# Nanobody variants against a GntR family regulator

A loop glutamate near the N-terminus anchored the binding site on the target, a GntR family transcriptional regulator from Alcanivoracaceae. All structures and effects on binding described here were computed, and none was tested experimentally.

Target sequence: MMTLDDFEIHDISAFPVVRFFPASLPEGYALRWEEEMNALIAQPEPFVVLLGNAEVAQETHQDRKRRTLWLKRNRDALARACKGMVGVQPNAAKRLVMQTQSAALAGLFNVPLRIVASVEEAERLGRVFLSE

Starting nanobody: EVQLVESGGGVVQPGRSLRLSCAASGFPISKHSMHWVRQAPGKGLEWIGNIFSAGFKKYNPSLKSLVTISRDDSTNTLYLQMNSLRAEDTAIYYCAKLKMRGGFPVLNDPSSYWGKGTLVTVSS

The two are predicted to dock like this:
């Protein structure tokens, strides 16, 4: 089992606030992403995930498939461990589209999902989720 | 004890290729993010790229077409292949085990280990 000191993909330096930056990741990232997510849901402290730039620049079909299958298999474990996910989209038009899409997806996940305009707002909302 | 020893530097003509090696001891390179970083004379550190523990790679966009990083887990050795070398590629090349934060290396983290470097001079 990997330790929290071994994280490469998720920024856990401000744990229990976990930052994820999909646009910075190369092809094939999803295998390591999965290992790190397994470690996060296996440890006892609840956390939140902040999604910086929400666009994955180099995601392959296999990366998407791996990520999707992991989420399906671990839906309940993730909902117990993760108190919320907050994406950042500064562009108002794109943010509105993403907020509409995330609301439609909320019934598919047991984890709150919000899209906000700034990192500062995302950090504030993440702390609110942790207090609940 | 963690050690990183670079080799393969030297004087090379412009347009030629060069392969650098980094022999690691004290830890398995397959379980860490391993990096190449260079420093040209009078300049700051320039990150070249890394290989993540799972084997996928990320490169400095300005160098991406000129370099390839690989590793051999059985010999615990990291490699940097450099092609079409130019005078501006003259630098000390370092192998490093660096802390990662969200896909980015932390160059000044106290848990980092650096080799001594190997000098590459691109000159006619």
């Amino acid at each position: 089992m990997m330790t929290l000191d071994d994280f490469e993909i998720h920024d856990i330096s401000a744990f229990p606030v976990v930052r994820f930056f999909p646009a910075s990741l190369p092809e094939g990232y999803a295998l390591r992403w999965e290992e790190e997510m397994n470690a996060l849901i296996a440890q006892p402290e609840p956390f939140v995930v902040l999604l910086g730039n929400a666009e994955v620049a180099q995601e392959t079909h296999q990366d998407r498939k791996r990520r999707t299958l992991w989420l399906k298999r671990n839906r309940d474990a993730l909902a117990r461990a993760c108190k919320g996910m907050v994406g950042v989209q500064p562009n108002a038009a794109k943010r509105l589209v993403m907020q509409t899409q995330s609301a439609a997806l909320a019934g598919l996940f047991n984890v709150p999902l919000r899209i906000v305009a700034s990192v500062e707002e995302a950090e504030r909302l993440g702390r609110v989720f942790l207090s609940e | 004890e963690v050690q990183l020893v670079e080799s393969g530097g030297g004087v090379v003509q412009p347009g030629r290729s060069l392969r650098l090696s980094c022999a690691a001891s004290g830890f398995p390179i397959s379980k860490h993010s391993m990096h190449w970083v260079r420093q040209a004379p009078g300049k700051g550190l320039e990150w070249i790229g890394n290989i993540f523990s799972a084997g996928f790679k990320k490169y400095n966009p300005s160098l991406k077409s000129l370099v390839t990083i690989s590793r051999d887990d059985s010999t615990n050795t990291l490699y940097l292949q450099m092609n079409s070398l130019r005078a501006e590629d003259t630098a000390i090349y370092y192998c490093a085990k660096l802390k990662m934060r969200g896909g980015f290396p932390v160059l000044n983290d106290p848990s980092s280990y650096w080799g001594k470097g190997t000098l590459v001079t691109v000159s006619s």

With each chain numbered sequentially, that glutamate was E8. It formed hydrogen bonds with the nanobody's S33 in CDR1, S53 in CDR2 and G103 in CDR3, while the binder's F52 and M100 lay against it. Each variant was built from the best design so far, called the reference, and compared with it.

## 1. F52→T + F56→D

This pair was predicted to weaken binding greatly. In CDR2, F52 had covered target E8 and P26, while F56 had touched I9, P26, G28, Y29 and R32. Short polar groups may have suited that partly nonpolar surface poorly, but the variant could not be placed reliably.

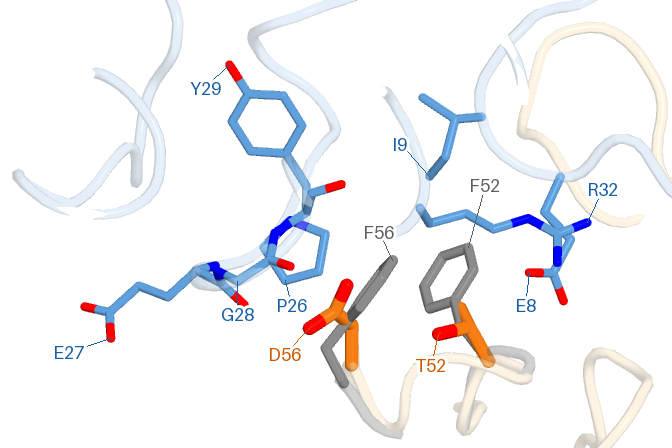
F52→T + F56→D is overlaid on the reference pose near target E8, P26 and R32, with old side chains gray, new ones orange and target residues blue. Each close-up shows one of several predicted models, with close polar atoms joined by dashes; the text follows the consensus of the predictions, so the two can differ.

## 2. F52→K + G103→Y

The predicted effect was strongly negative, and the binding position became uncertain. G103 had bonded backbone to backbone with target E8, a close approach that tyrosine could obstruct. Lysine also replaced the ring against target P26 with a flexible, charged chain.

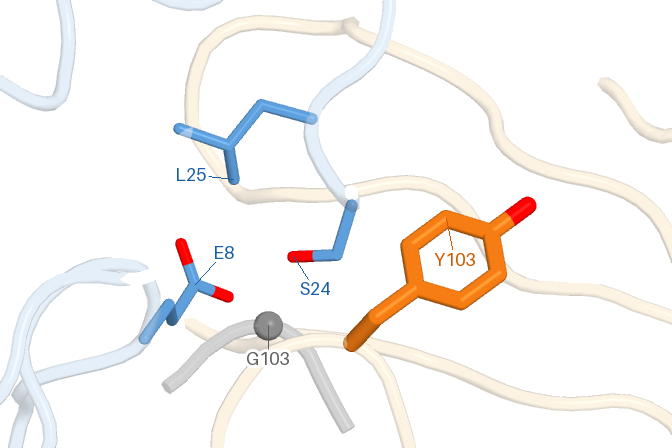
G103→Y is superimposed on the reference pose beside target E8, S24 and L25.

## 3. G102→M + F104→L

These CDR3 changes were expected to hurt badly. G102 had skimmed target E8 through D11, F21 and S24, while F104 had rested on S24. No dependable complex emerged, so a lack of room for methionine was only a possible explanation.

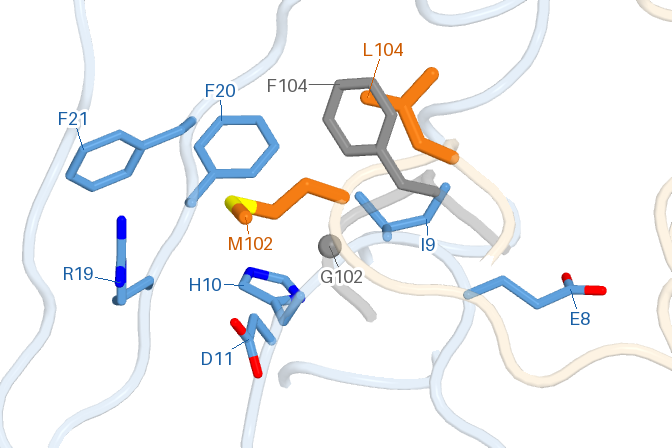
G102→M + F104→L is shown with target E8 through D11 and R19 through F21.

## 4. S33→D + F52→V

The variant was predicted to be highly damaging. Aspartate put a negative charge where S33 had bonded to the acidic target E8, and valine offered less surface to target P26 than phenylalanine. Either could have mattered, though the new contacts were unresolved.

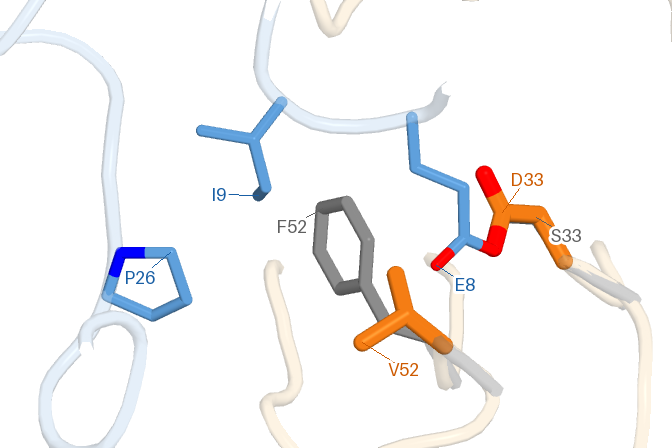
S33→D + F52→V is laid over the reference pose with target E8, I9 and P26.

## 5. F56→L + R101→L

A large loss of binding was predicted, with no trustworthy placement. In CDR3, R101 had lain against target D11 and S13, an acidic, polar patch that probably suited arginine better than leucine. Its contribution could not be separated from that of the change at binder position 56.

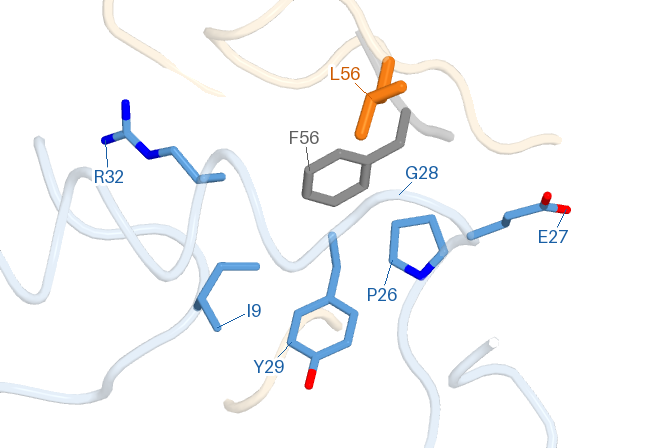
F56→L appears among target I9, P26, Y29 and R32.

## 6. S33→L + K99→R

Together these were predicted to be very harmful. K99 in CDR3 had only grazed target D5, and arginine preserved its charge. Leucine was the more drastic change and might have crowded the backbone hydrogen bond between binder S33 and target E8, but the model was too uncertain to tell.

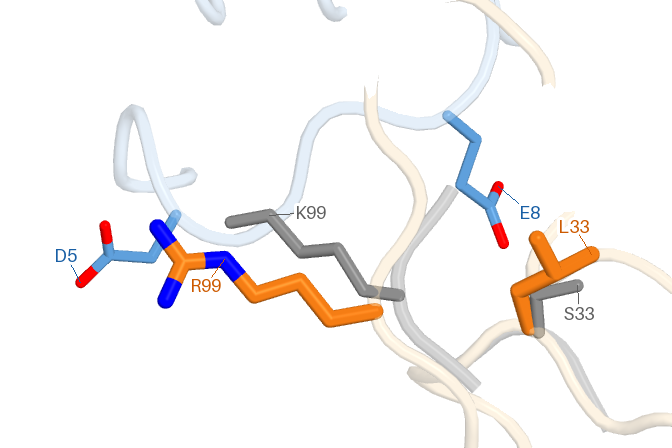
S33→L + K99→R is overlaid on the reference pose near target D5 and E8.

## 7. F52→M + A54→V

Predicted binding fell sharply. Methionine retained nonpolar character but lacked the flat ring that had met target E8 and P26. Valine added branching where A54 in CDR2 had brushed the target helix at L31 and R32. Without a reliable structure, the cause stayed open.

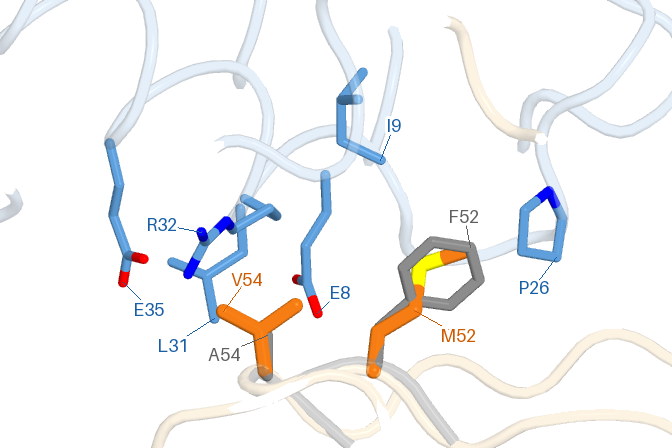
F52→M + A54→V is set onto the reference pose with target E8, P26, L31 and R32.

## 8. F52→Y + F56→Y

The tyrosines were expected to hurt, leaving the starting design as the reference. Both phenylalanines had touched target P26, and each now carried a hydroxyl. Burying such groups without partners is costly, although the uncertain placement left that explanation unconfirmed.

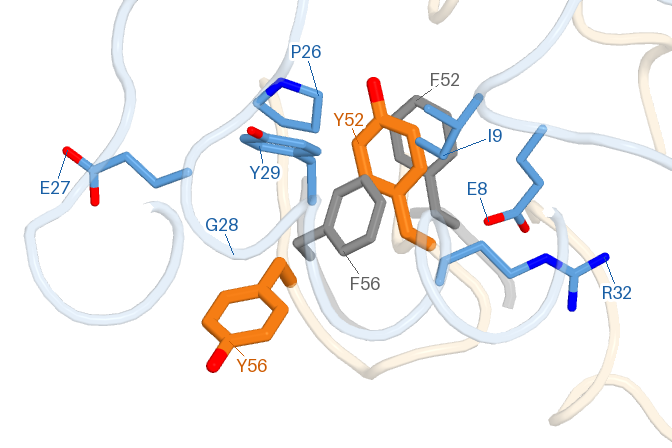
F52→Y + F56→Y is drawn with target E8, I9, P26, Y29 and R32.

## 9. F56→A + L107→I

This variant was predicted to strengthen binding greatly and became the reference. A56 kept contact with target P26 and G28 but gave up I9, Y29 and R32, while binder A54 settled against R32. Removing the ring may have let CDR2 sit closer to the helix. CDR3 position 107 had no lasting target contact before or after, though an indirect contribution remained possible.

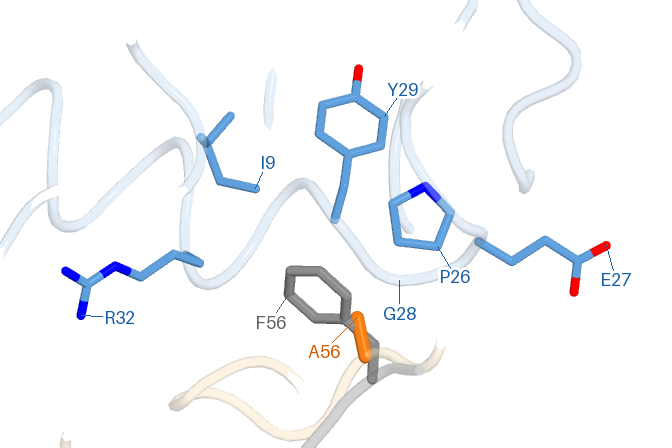
F56→A is shown beside target I9, P26, G28, Y29 and R32.

## 10. K99→Y + G102→W

These changes were predicted to be severely damaging. K99 had made no persistent contact, whereas G102 had lightly touched the target's E8 to D11 stretch. As with methionine in variant 3, bulk at binder position 102 accompanied an unresolved complex, suggesting limited space or a need for glycine's flexibility.

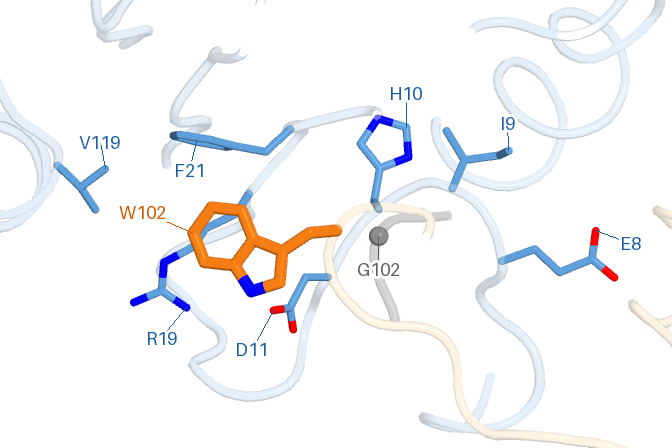
G102→W appears with target E8 through D11, R19 and F21.

## 11. A54→Y + M100→L

A strongly negative effect was predicted. Y54 reached target I9 and Y29 and kept R32, but lost alanine's contact with L31. Binder F52 also lost the contact it had with target I9 in the reference, suggesting that the rings competed for space. In CDR3, L100 met target E8 as methionine had.

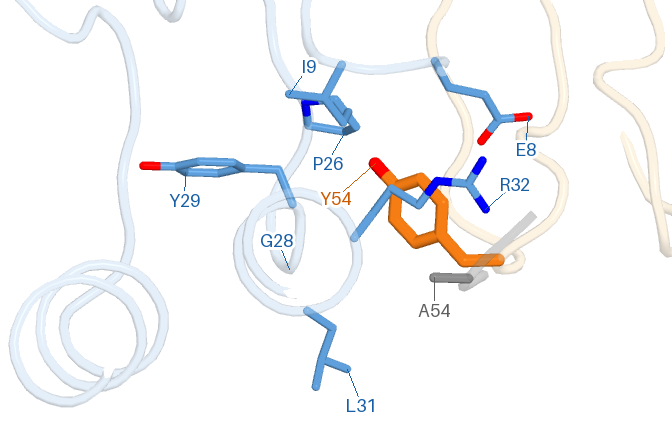
A54→Y is drawn among target I9, Y29, L31 and R32.

## 12. A56→V + F104→A

The pair was expected to hurt considerably. V56 retained target P26 but lost G28, and A104 left S24 for a faint touch on A23. Binder G102 gained a backbone hydrogen bond with target A23. However, binder F52 and A54 parted from target I9 and R32 respectively, and binder K58 lost its hydrogen bond to the target's S24 backbone. CDR2 appeared to have been partly unseated.

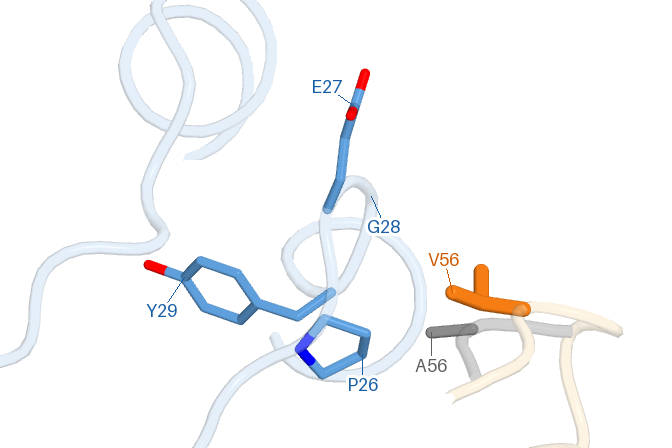
A56→V is shown next to target P26 through Y29.

## 13. F104→Q + S112→N

These changes were predicted to be advantageous, and both entered the reference. Q104 rested against target S24 as phenylalanine had, while CDR3 position 112 remained without a stable contact. A polar amide may have been a better neighbor for serine, but the contacts at these positions did not explain the gain.

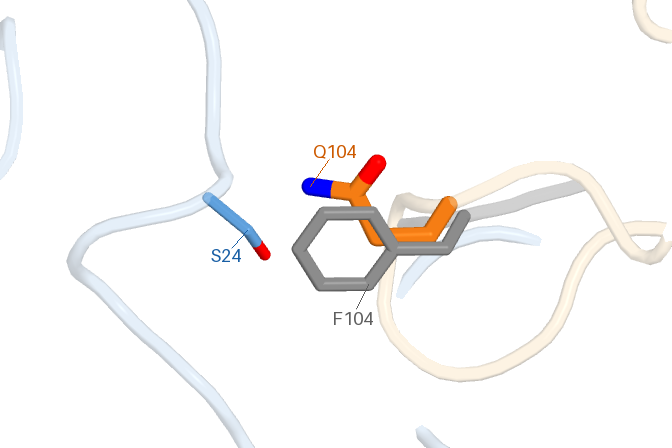
F104→Q is pictured beside target S24.

## 14. A54→W + M100→V

Binding was predicted to weaken. W54 exchanged target L31 for E8 and I9 while keeping R32, and V100 stayed against E8. Binder G102 switched its backbone hydrogen bond from target S24 to E8, while binder S33 lost its bond to E8. As in variant 11, a large ring at position 54 coincided with binder F52 leaving target I9, consistent with crowding.

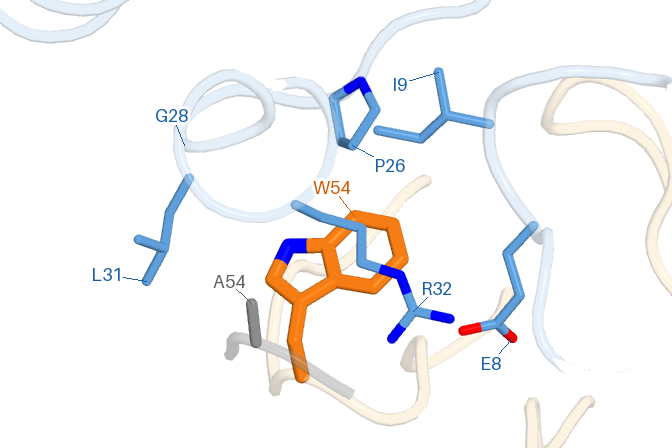
A54→W appears with target E8, I9, L31 and R32.

## 15. R101→Y + Q104→L

This combination was predicted to be very harmful. Y101 still met target D11 and S13, and L104 still met S24, but the positive charge near D11 and the amide near S24 were gone. The reference's salt bridge between binder K99 and target D5 also disappeared. A new hydrogen bond from binder H32 to target D6 apparently did not compensate.

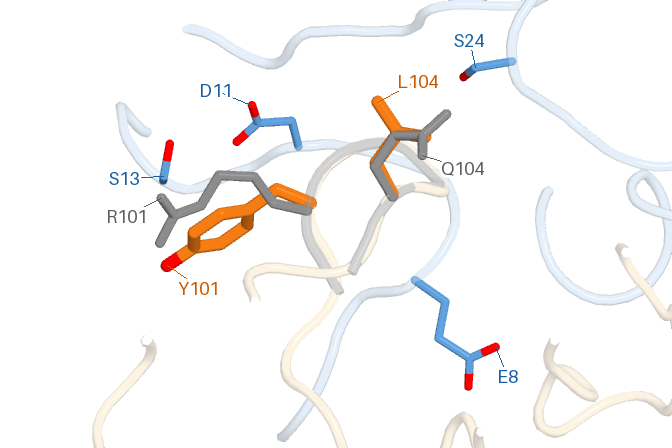
R101→Y + Q104→L is drawn with target D11, S13 and S24.

## 16. F52→Y + S53→K

The predicted effect was negative. Y52 preserved contact with target E8, I9 and P26. K53 kept the backbone hydrogen bond to target E8 and bonded to the backbone of D6, but lost serine's other hydrogen bonds to E8 and R32. Its positive charge sat close to target R32, probably causing repulsion, and binder A56 slipped off target P26.

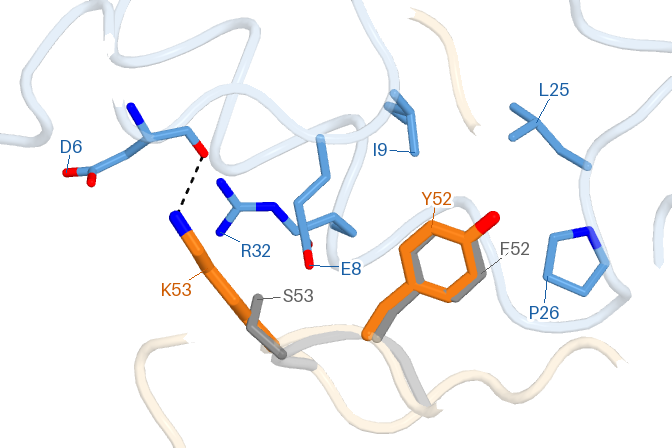
F52→Y + S53→K is shown among target D6, E8, P26 and R32.

## 17. S53→F + R101→G

These changes were predicted to weaken binding severely, and no reliable arrangement was found. Phenylalanine lacked the hydroxyl that had linked S53 to target E8 and R32, while glycine removed the side chain facing target D11 and S13. Either loss could have contributed.

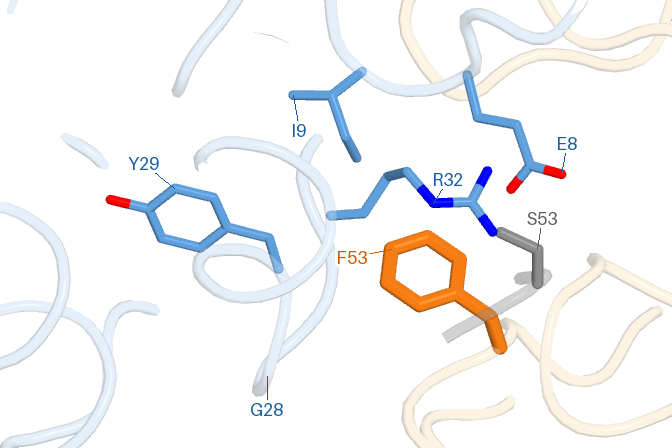
S53→F appears near target E8, I9, Y29 and R32.

## 18. K57→T + S111→G

The pair was expected to hurt, so the reference stood. CDR2 position 57 only grazed target P26 with either side chain, and CDR3 position 111 never held a steady contact. The interface offered no clear explanation.

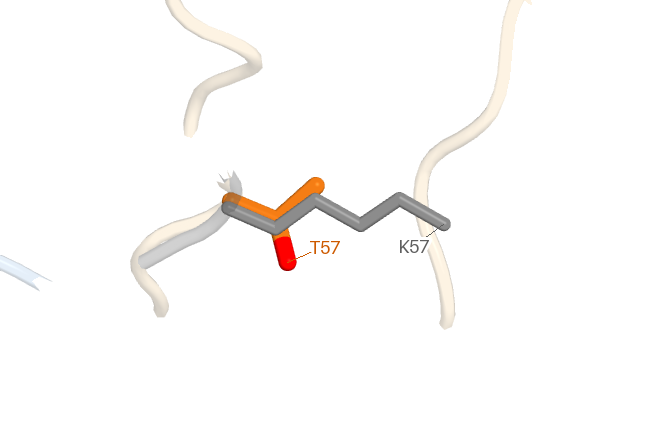
K57→T is shown with no target residue close enough to draw.

## The best design and what the predictions favored

Variant 13 ranked best, carrying F56→A + F104→Q + L107→I + S112→N, and was predicted to bind far better than the starting nanobody.

Final sequence: EVQLVESGGGVVQPGRSLRLSCAASGFPISKHSMHWVRQAPGKGLEWIGNIFSAGAKKYNPSLKSLVTISRDDSTNTLYLQMNSLRAEDTAIYYCAKLKMRGGQPVINDPSNYWGKGTLVTVSS

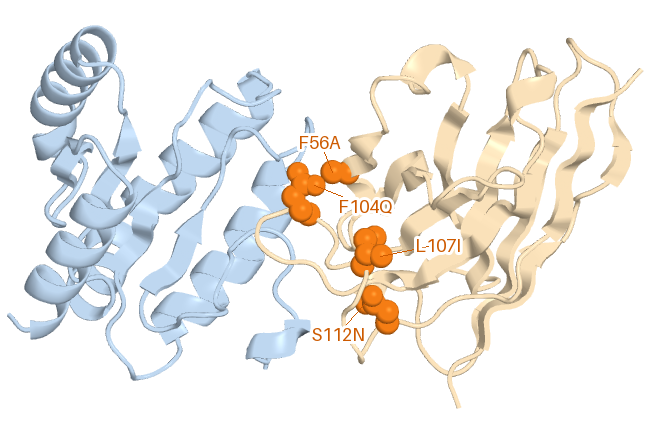
The whole final complex is shown with the target pale blue, the binder pale orange and side chains differing from the start as orange spheres.

Because changes came in pairs, preferences at single positions remained inferences. The predictions favored enclosing target E8 with hydrogen bonds from small binder residues, S33, S53 and G103, flanked by the nonpolar F52 and M100. In CDR2, they favored phenylalanine at 52 against target I9 and P26, alanine at 54 against L31 and R32, and alanine at 56 against P26 and G28.

Around that core, the favored side chains were basic or polar. Binder K99 paired with target D5, binder R101 faced target D11 and S13, and binder K58 and Q104 met target S24, as did the backbone of binder G102. The predictions disfavored variants that enlarged the binder's G102 or G103, put bulk or charge at 33 or 53, enlarged A54, or replaced F52 or R101.